Target: DUF1572 family protein from Gemmatimonadota bacterium

Target sequence: MTVADDFLQASRRFLVDEYPRKIQRAVVGMSEVDLWWRPNDVSNSVGNLLLHLAGNVRQWVVHGLGGRPDVRRRAEEFARNGGLSAAEALTVLRRATDDADAVLAGLDPARLEEDLEIQGLAVRGLDALYHVVEHFSMHTGQILYLAKMRSGTDLGFYVVDEEGKVVDTRW

Starting minibinder: MRELTPETIREGLRELREIEPDGIAGSAEEAEEVDRRIRELIRAYQAARARGEVTAEETRLLAQVVRRFY

In silico complex, binder last:
């Protein structure tokens, strides 16, 4: 087994199993209010991050490695403030990661050493896949933190109104 | 129109970091501005590439910029 084979197998495990399982557990029970809650006007919601992960995975793996058309509209990932349930947002992500896994399952490891064309730029396949995995890891951490902040891990530090704004503190 | 050089790519990255310091947009408006600036860099890259004037360093640097935000 080669380093390239090991890297592909590890990448698939993270993108299809480990990160999605953590995200599913944290997100599946979220209300739509909590899913789209933003800590402030310059920060993102869990809903935004789920769409952002799906867009990244589709652009870099499904398009970049898999050859399907690049249809990403990055700004739309951050524009939404509602209109999807937790189950619907998780489905968007699952479809992207399932499609990416199909690409990786059939990938010749030699493609990792070859240049891909992404957004009109030559990008090495290894760099593209590594980017997707580390990007997914970082935002999984953000999603879990936001979900805990809004759900049953509230230790009484914040009281929020029906729009999800902090209206009291117990410091 | 700004010429594509390693220095103009690095300057573009510094400007992009002022808009999105952590590589993720805080709003749709920030995302659109970052996307616009990156499209301009990519257009300059493509024009230079069509003329045979792009170096490997310029390709590598611009790819690093794109990976930071996308």

Every structure here is modeled, and every verdict on binding is a prediction drawn from the modeled interface, not a measurement.

## Round 1: E32R

The binder replacement E32R is predicted to be harmless but brings no gain, so the starting design remains the running best. In helix 2, both glutamate and arginine rest against target A75. The contact survives a charge reversal, which suggests that charge matters little here.

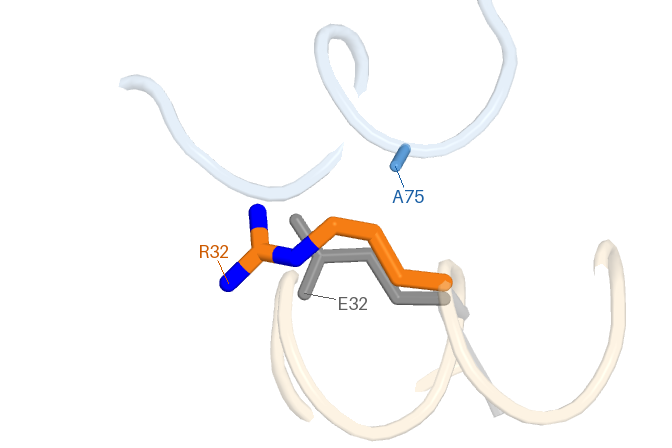
E32R beside target A75, with the old side chain in gray, the new one in orange and the target in blue. Here and below, any dashes link polar atoms that lie close in one sampled model; a bond that most other predictions lack is treated as absent in the text.

## Round 2: A31G and D35H

Together, A31G and D35H are predicted to be very damaging and are dropped. In helix 2, binder A31 sits against target A75 and F78, while binder D35 forms a salt bridge with target R74. The variant cannot be placed reliably on the target. Losing the methyl group, loosening the helix with glycine or removing the negative charge could each contribute.

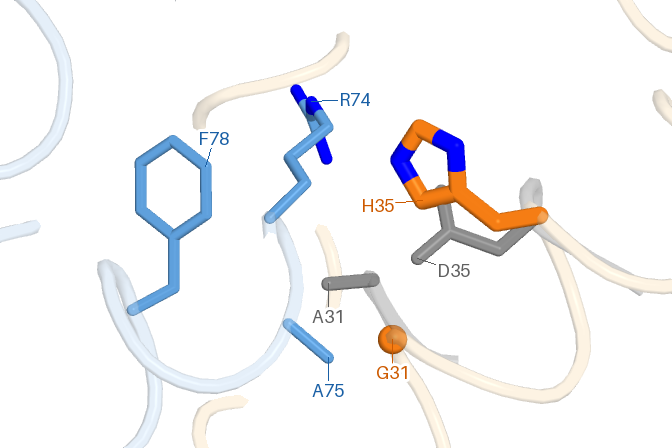
A31G and D35H with target R74, A75 and F78.

## Round 3: A31F

A31F alone is predicted to be severely harmful, and the running best stands. Alanine's contacts with target A75 and F78 give way to an uncertain binding geometry. The helix probably lies too close to the target to admit an aromatic ring.

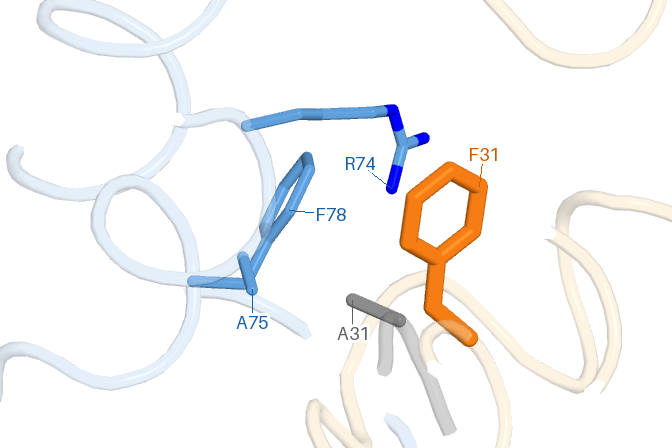
A31F near target R74, A75 and F78.

## Round 4: Y45W

Y45W is predicted to be helpful and enters the running best. The tyrosine in helix 2 lies against target L121, and tryptophan covers both that residue and target A122. Elsewhere, binder I42 gains contact with target L121, and binder R67 with target D127. The larger ring plausibly buries more of this nonpolar stretch of strand.

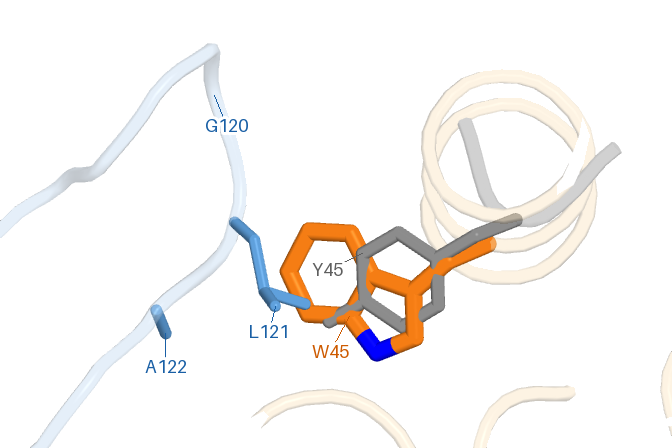
Y45W with target G120, L121 and A122.

## Round 5: G26W and R67I

The pair G26W and R67I is predicted to be highly damaging relative to the new running best and is discarded. Binder G26, in a loop, makes a backbone hydrogen bond to target R38. Binder R67, in helix 3, contacts target W60, D127 and H131, with a backbone hydrogen bond to the histidine. No dependable complex emerges for the variant. Tryptophan may crowd the loop, or the branched isoleucine may fit poorly where a flexible chain lay.

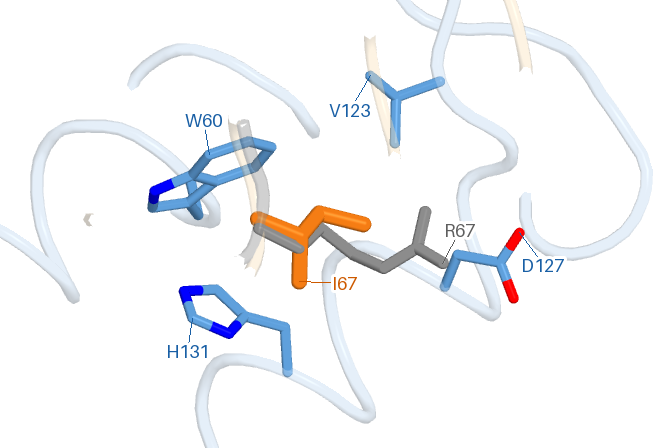
R67I among target W60, V123, D127 and H131.

## Round 6: E20Q and I24S

E20Q with I24S is predicted to be tolerated, about level with the running best, which stays unchanged. Both are loop positions. Binder E20's salt bridge to target R74 becomes a hydrogen bond. Binder I24 rests on target F78 and H139, whereas serine only grazes target N44 and H139. Binder Y70 also gains contact with target I118. Either the original side chains contribute little or the changes offset one another.

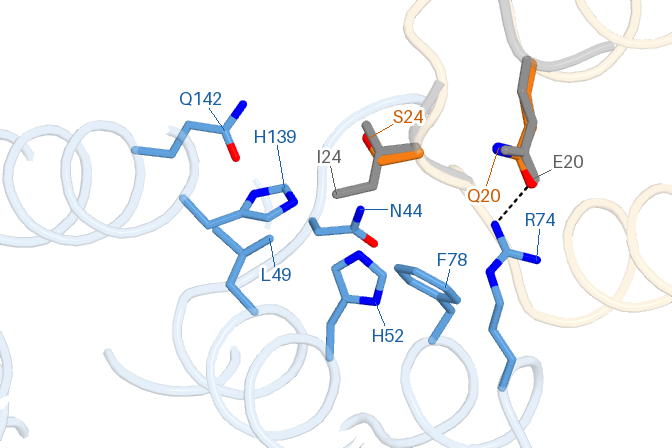
E20Q and I24S with target residues including N44, R74, F78 and H139.

## Round 7: G26Q and I38A

Combining G26Q and I38A is predicted to be very harmful, so neither is kept. Binder residue 26 trades its backbone hydrogen bond to target R38 for contact with target V42. Binder residue 38, in helix 2, has no consistent target contact before or after. Binder I42 and Q46 gain interactions with target G120, but binder D35 and R67 lose their packing against target R74 and D127, respectively. The lost loop bond may matter, or the smaller alanine may weaken the binder's own core.

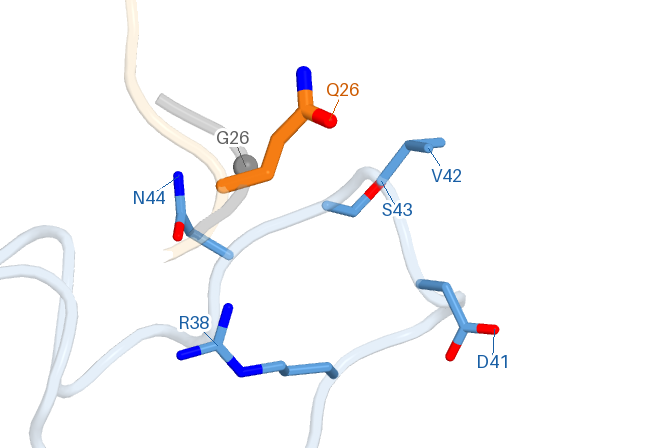
G26Q beside target R38, D41, V42, S43 and N44.

## Round 8: E32Q and D35S

E32Q plus D35S is predicted to be strongly damaging and is set aside. Binder Q32 still meets target A75, but binder S35 only brushes target R74, and the salt bridge is gone. A new backbone hydrogen bond from binder G23 to that arginine does not make up the difference. Since position 32 accepts arginine in round 1, D35S is the likelier cause, though it is not tested alone.

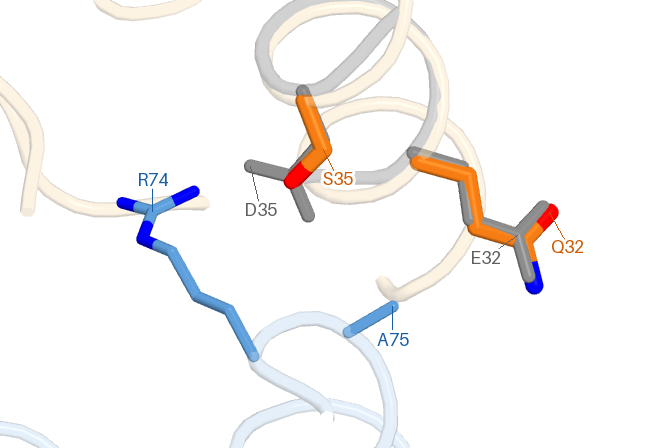
E32Q and D35S with target R74 and A75.

## Round 9: R39K and A63E

R39K and A63E are jointly predicted to be harmful, and the running best holds. In helix 2, binder R39's faint contact with target Q119 disappears with lysine. In helix 3, binder A63 lightly touches target L121, A122 and V123. Glutamate packs against the valine but brings its charge close to target D127, making repulsion a plausible cause. Binder R67 also loses its packing with that aspartate, while binder I42 gains contact with target G120.

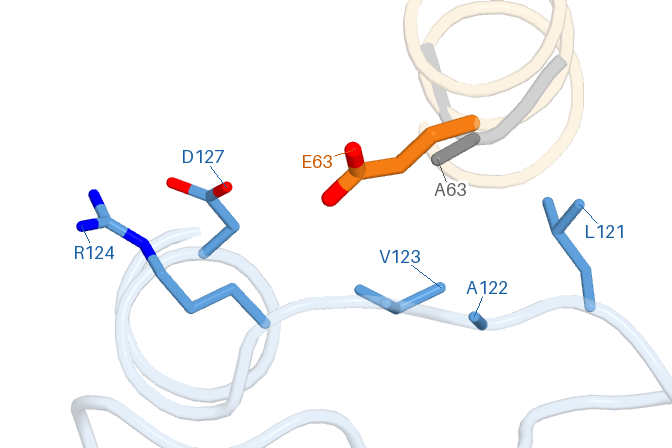
A63E near target L121, A122, V123, R124 and D127.

## Round 10: L62F and Y70E

Making L62F and Y70E together is predicted to be severely damaging, and both are dropped. Binder L62, in helix 3, leans on target L121. The binder's terminal Y70 lies against target W60, R74 and Q119, hydrogen bonds to that glutamine and makes backbone hydrogen bonds to target N56 and R72. The variant has no trustworthy placement. Glutamate likely sacrifices the aromatic packing, and phenylalanine may be too bulky at position 62.

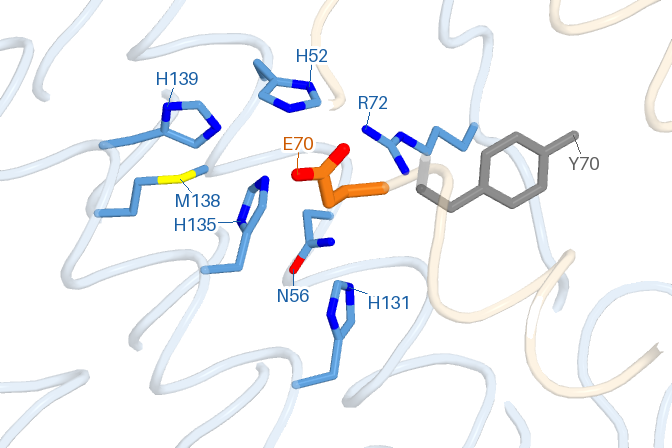
Y70E with target residues including H52, N56, R72 and H131.

## Round 11: A25L and R67H

A25L with R67H is predicted to be very harmful and is not adopted. Binder A25, in the loop, touches target F78 and makes a backbone hydrogen bond to target N44. Binder R67 spans target W60, D127 and H131. With no convincing model of the new complex, the cause is uncertain: leucine may overfill its site, or histidine may lack arginine's reach.

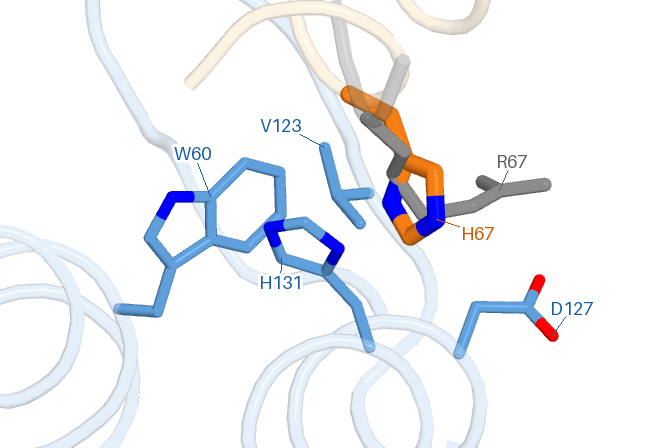
R67H among target W60, V123, D127 and H131.

## Round 12: D35E and Q46H

The helix 2 replacements D35E and Q46H are predicted to be highly damaging as a pair and are discarded. Binder Q46 only skims target Q119 and G120, while histidine packs against the glycine and hydrogen bonds to its backbone. Binder E35, however, loses the salt bridge to target R74 despite keeping its charge. Binder G23 gains a backbone hydrogen bond to that arginine, and binder I42 loses contact with target L121. Side-chain length may therefore matter at position 35 as well as charge.

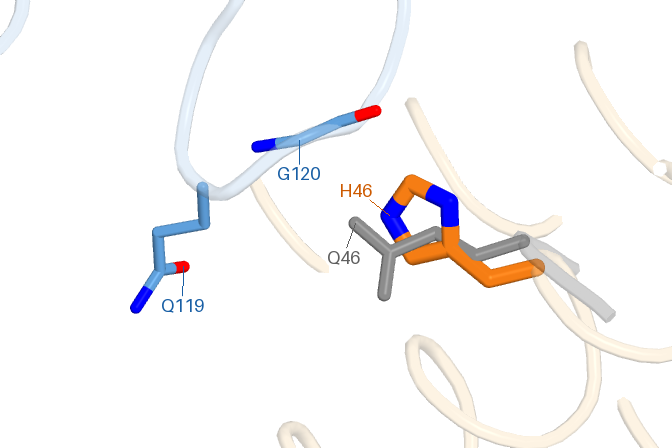
Q46H beside target Q119 and G120.

## Round 13: R67M and Y70F

R67M and Y70F together are predicted to be advantageous, and both join the running best. Binder M67 preserves arginine's contacts with target W60, D127 and H131, including the backbone hydrogen bond. Binder F70 keeps tyrosine's packing and backbone bonds, losing only the hydrogen bond to target Q119. These contacts do not explain the gain. Methionine may offer similar reach without the cost of burying a charge, but neither replacement is isolated.

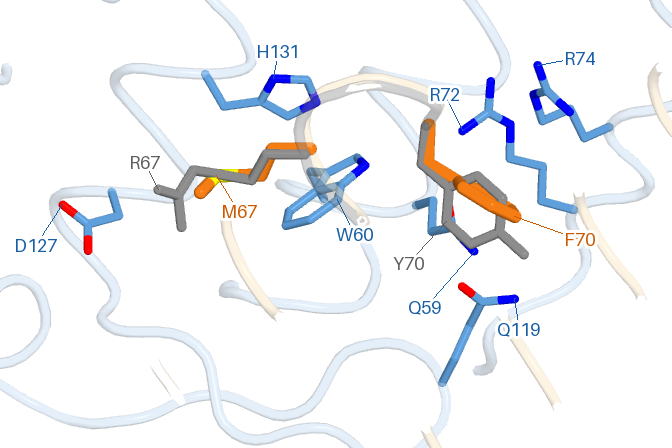
R67M and Y70F with target residues including W60, R74, Q119, D127 and H131.

## Round 14: A31Q

Against this running best, A31Q is predicted to be strongly harmful, so alanine stays. Its fit against target A75 and F78 is replaced by no well-defined binding mode. A flexible polar chain fares badly just as phenylalanine does, pointing to size as the problem.

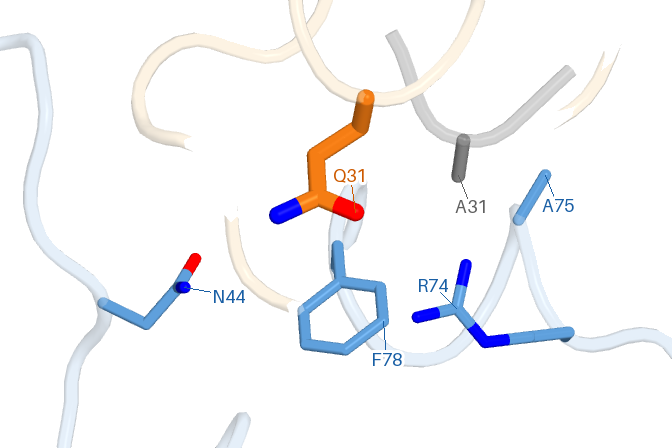
A31Q near target N44, R74, A75 and F78.

## Round 15: A25M and S27L

A25M combined with S27L is predicted to be very damaging and is left behind. Binder residue 25 loses its backbone hydrogen bond to target N44 and its packing with target F78, leaving only glancing contact with target N44 and H139. Binder residue 27 shifts its light touch from target F78 to target R38 and D41. Binder I24 also leaves target F78, suggesting that the added bulk displaces the loop.

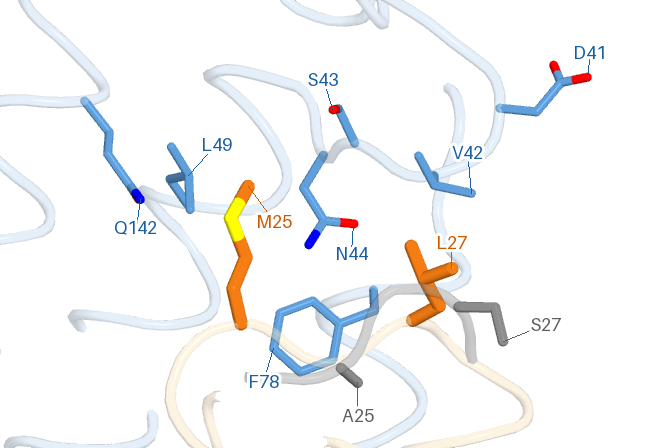
A25M and S27L, with the old binder overlaid on the new pose, near target residues including D41, N44 and F78.

## Round 16: G26S and F70Y

G26S with the reversion F70Y is predicted to be helpful, and this design becomes the running best. Binder S26 retains the backbone hydrogen bond to target R38 and adds contact with target V42. Binder Y70 keeps the aromatic packing and recovers its hydrogen bond to target Q119, while binder A28 gains contact with target A75. Serine seems small enough to add a contact without disturbing the loop, as glutamine and tryptophan may do, but the credit cannot be divided between the two replacements.

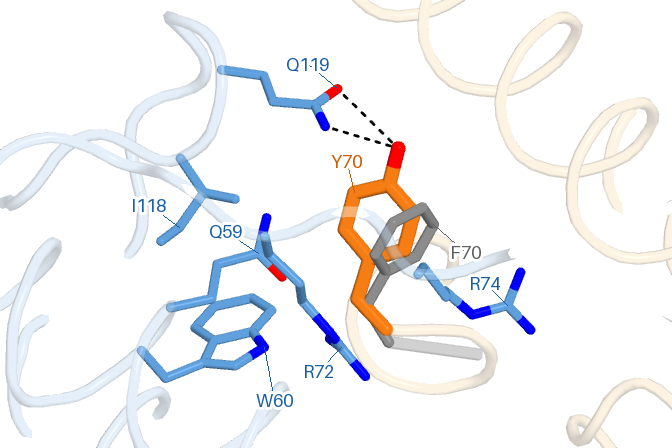
F70Y with target Q59, W60, R72, R74, I118 and Q119.

## Round 17: A31H

A31H is predicted to be severely damaging, leaving the running best intact. Where alanine nestles against target A75 and F78, histidine yields no credible docked arrangement. Its ring probably exceeds the available space.

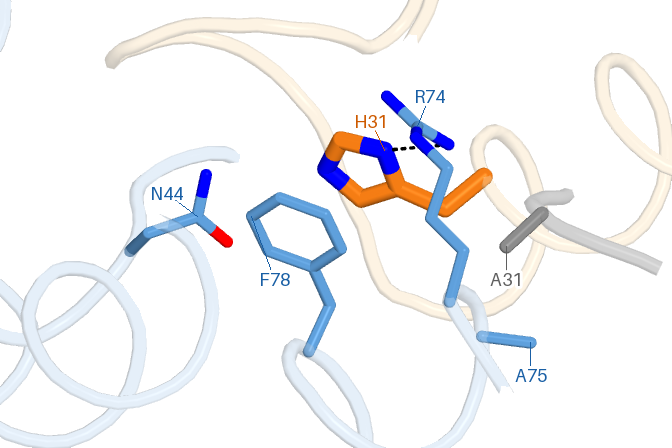
A31H beside target N44, R74, A75 and F78.

## Round 18: A31L

The replacement A31L is predicted to be highly harmful and is rejected. Leucine is nonpolar, like alanine's target partners A75 and F78, yet the complex can no longer be modeled with confidence. Matching chemistry apparently cannot compensate for excess volume.

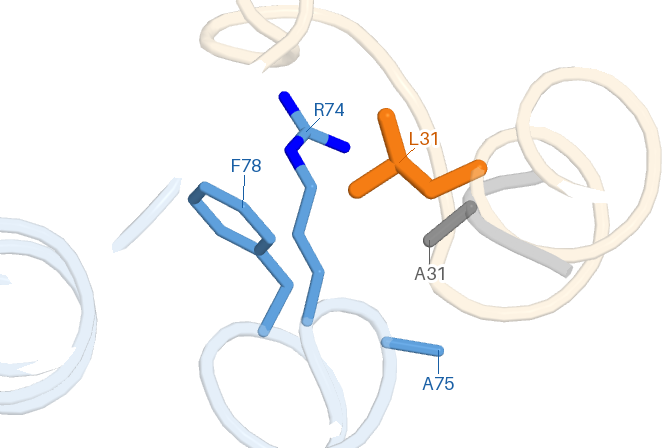
A31L with target R74, A75 and F78.

## The overall best

The best design comes from round 16 and differs from the start by G26S, Y45W and R67M. Its interface is modeled with confidence, and the combined replacements are predicted to be highly advantageous over the start.

Final sequence: MRELTPETIREGLRELREIEPDGIASSAEEAEEVDRRIRELIRAWQAARARGEVTAEETRLLAQVVMRFY

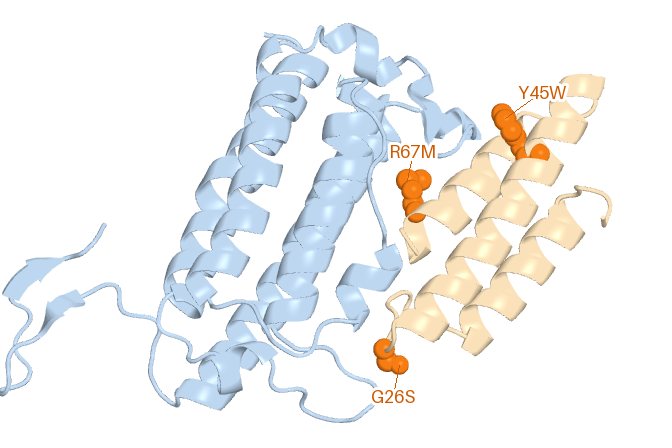
The whole final complex, with the target in pale blue, the binder in pale orange and the side chains that differ from the start as orange spheres.

## What the predictions favor

Around target R74, A75 and F78, the predictions favor a close approach by small side chains. The clearest case is alanine at binder position 31, where every larger residue tried is predicted to be very harmful on its own. Aspartate is favored at binder position 35 for its salt bridge to target R74, as are compact binder A25 and S26, whose backbones bond to target N44 and R38, respectively. These latter preferences rest on paired replacements and are less certain.

Around target L121 and W60, the predictions favor broader nonpolar coverage. Tryptophan at binder position 45 is the only gain shown in isolation, and binder I42, L62 and V66 pack in the same region. Binder position 67 appears to suit a long, flexible chain such as methionine, and position 70 an aromatic ring, either tyrosine or phenylalanine.

Binder positions 20, 24 and 32 look more permissive. The predictions argue against adding bulk at binder position 31 or in the loop at 25 to 27, altering the charge or length of binder D35, removing the ring at binder position 70, and placing an acidic side chain near target D127.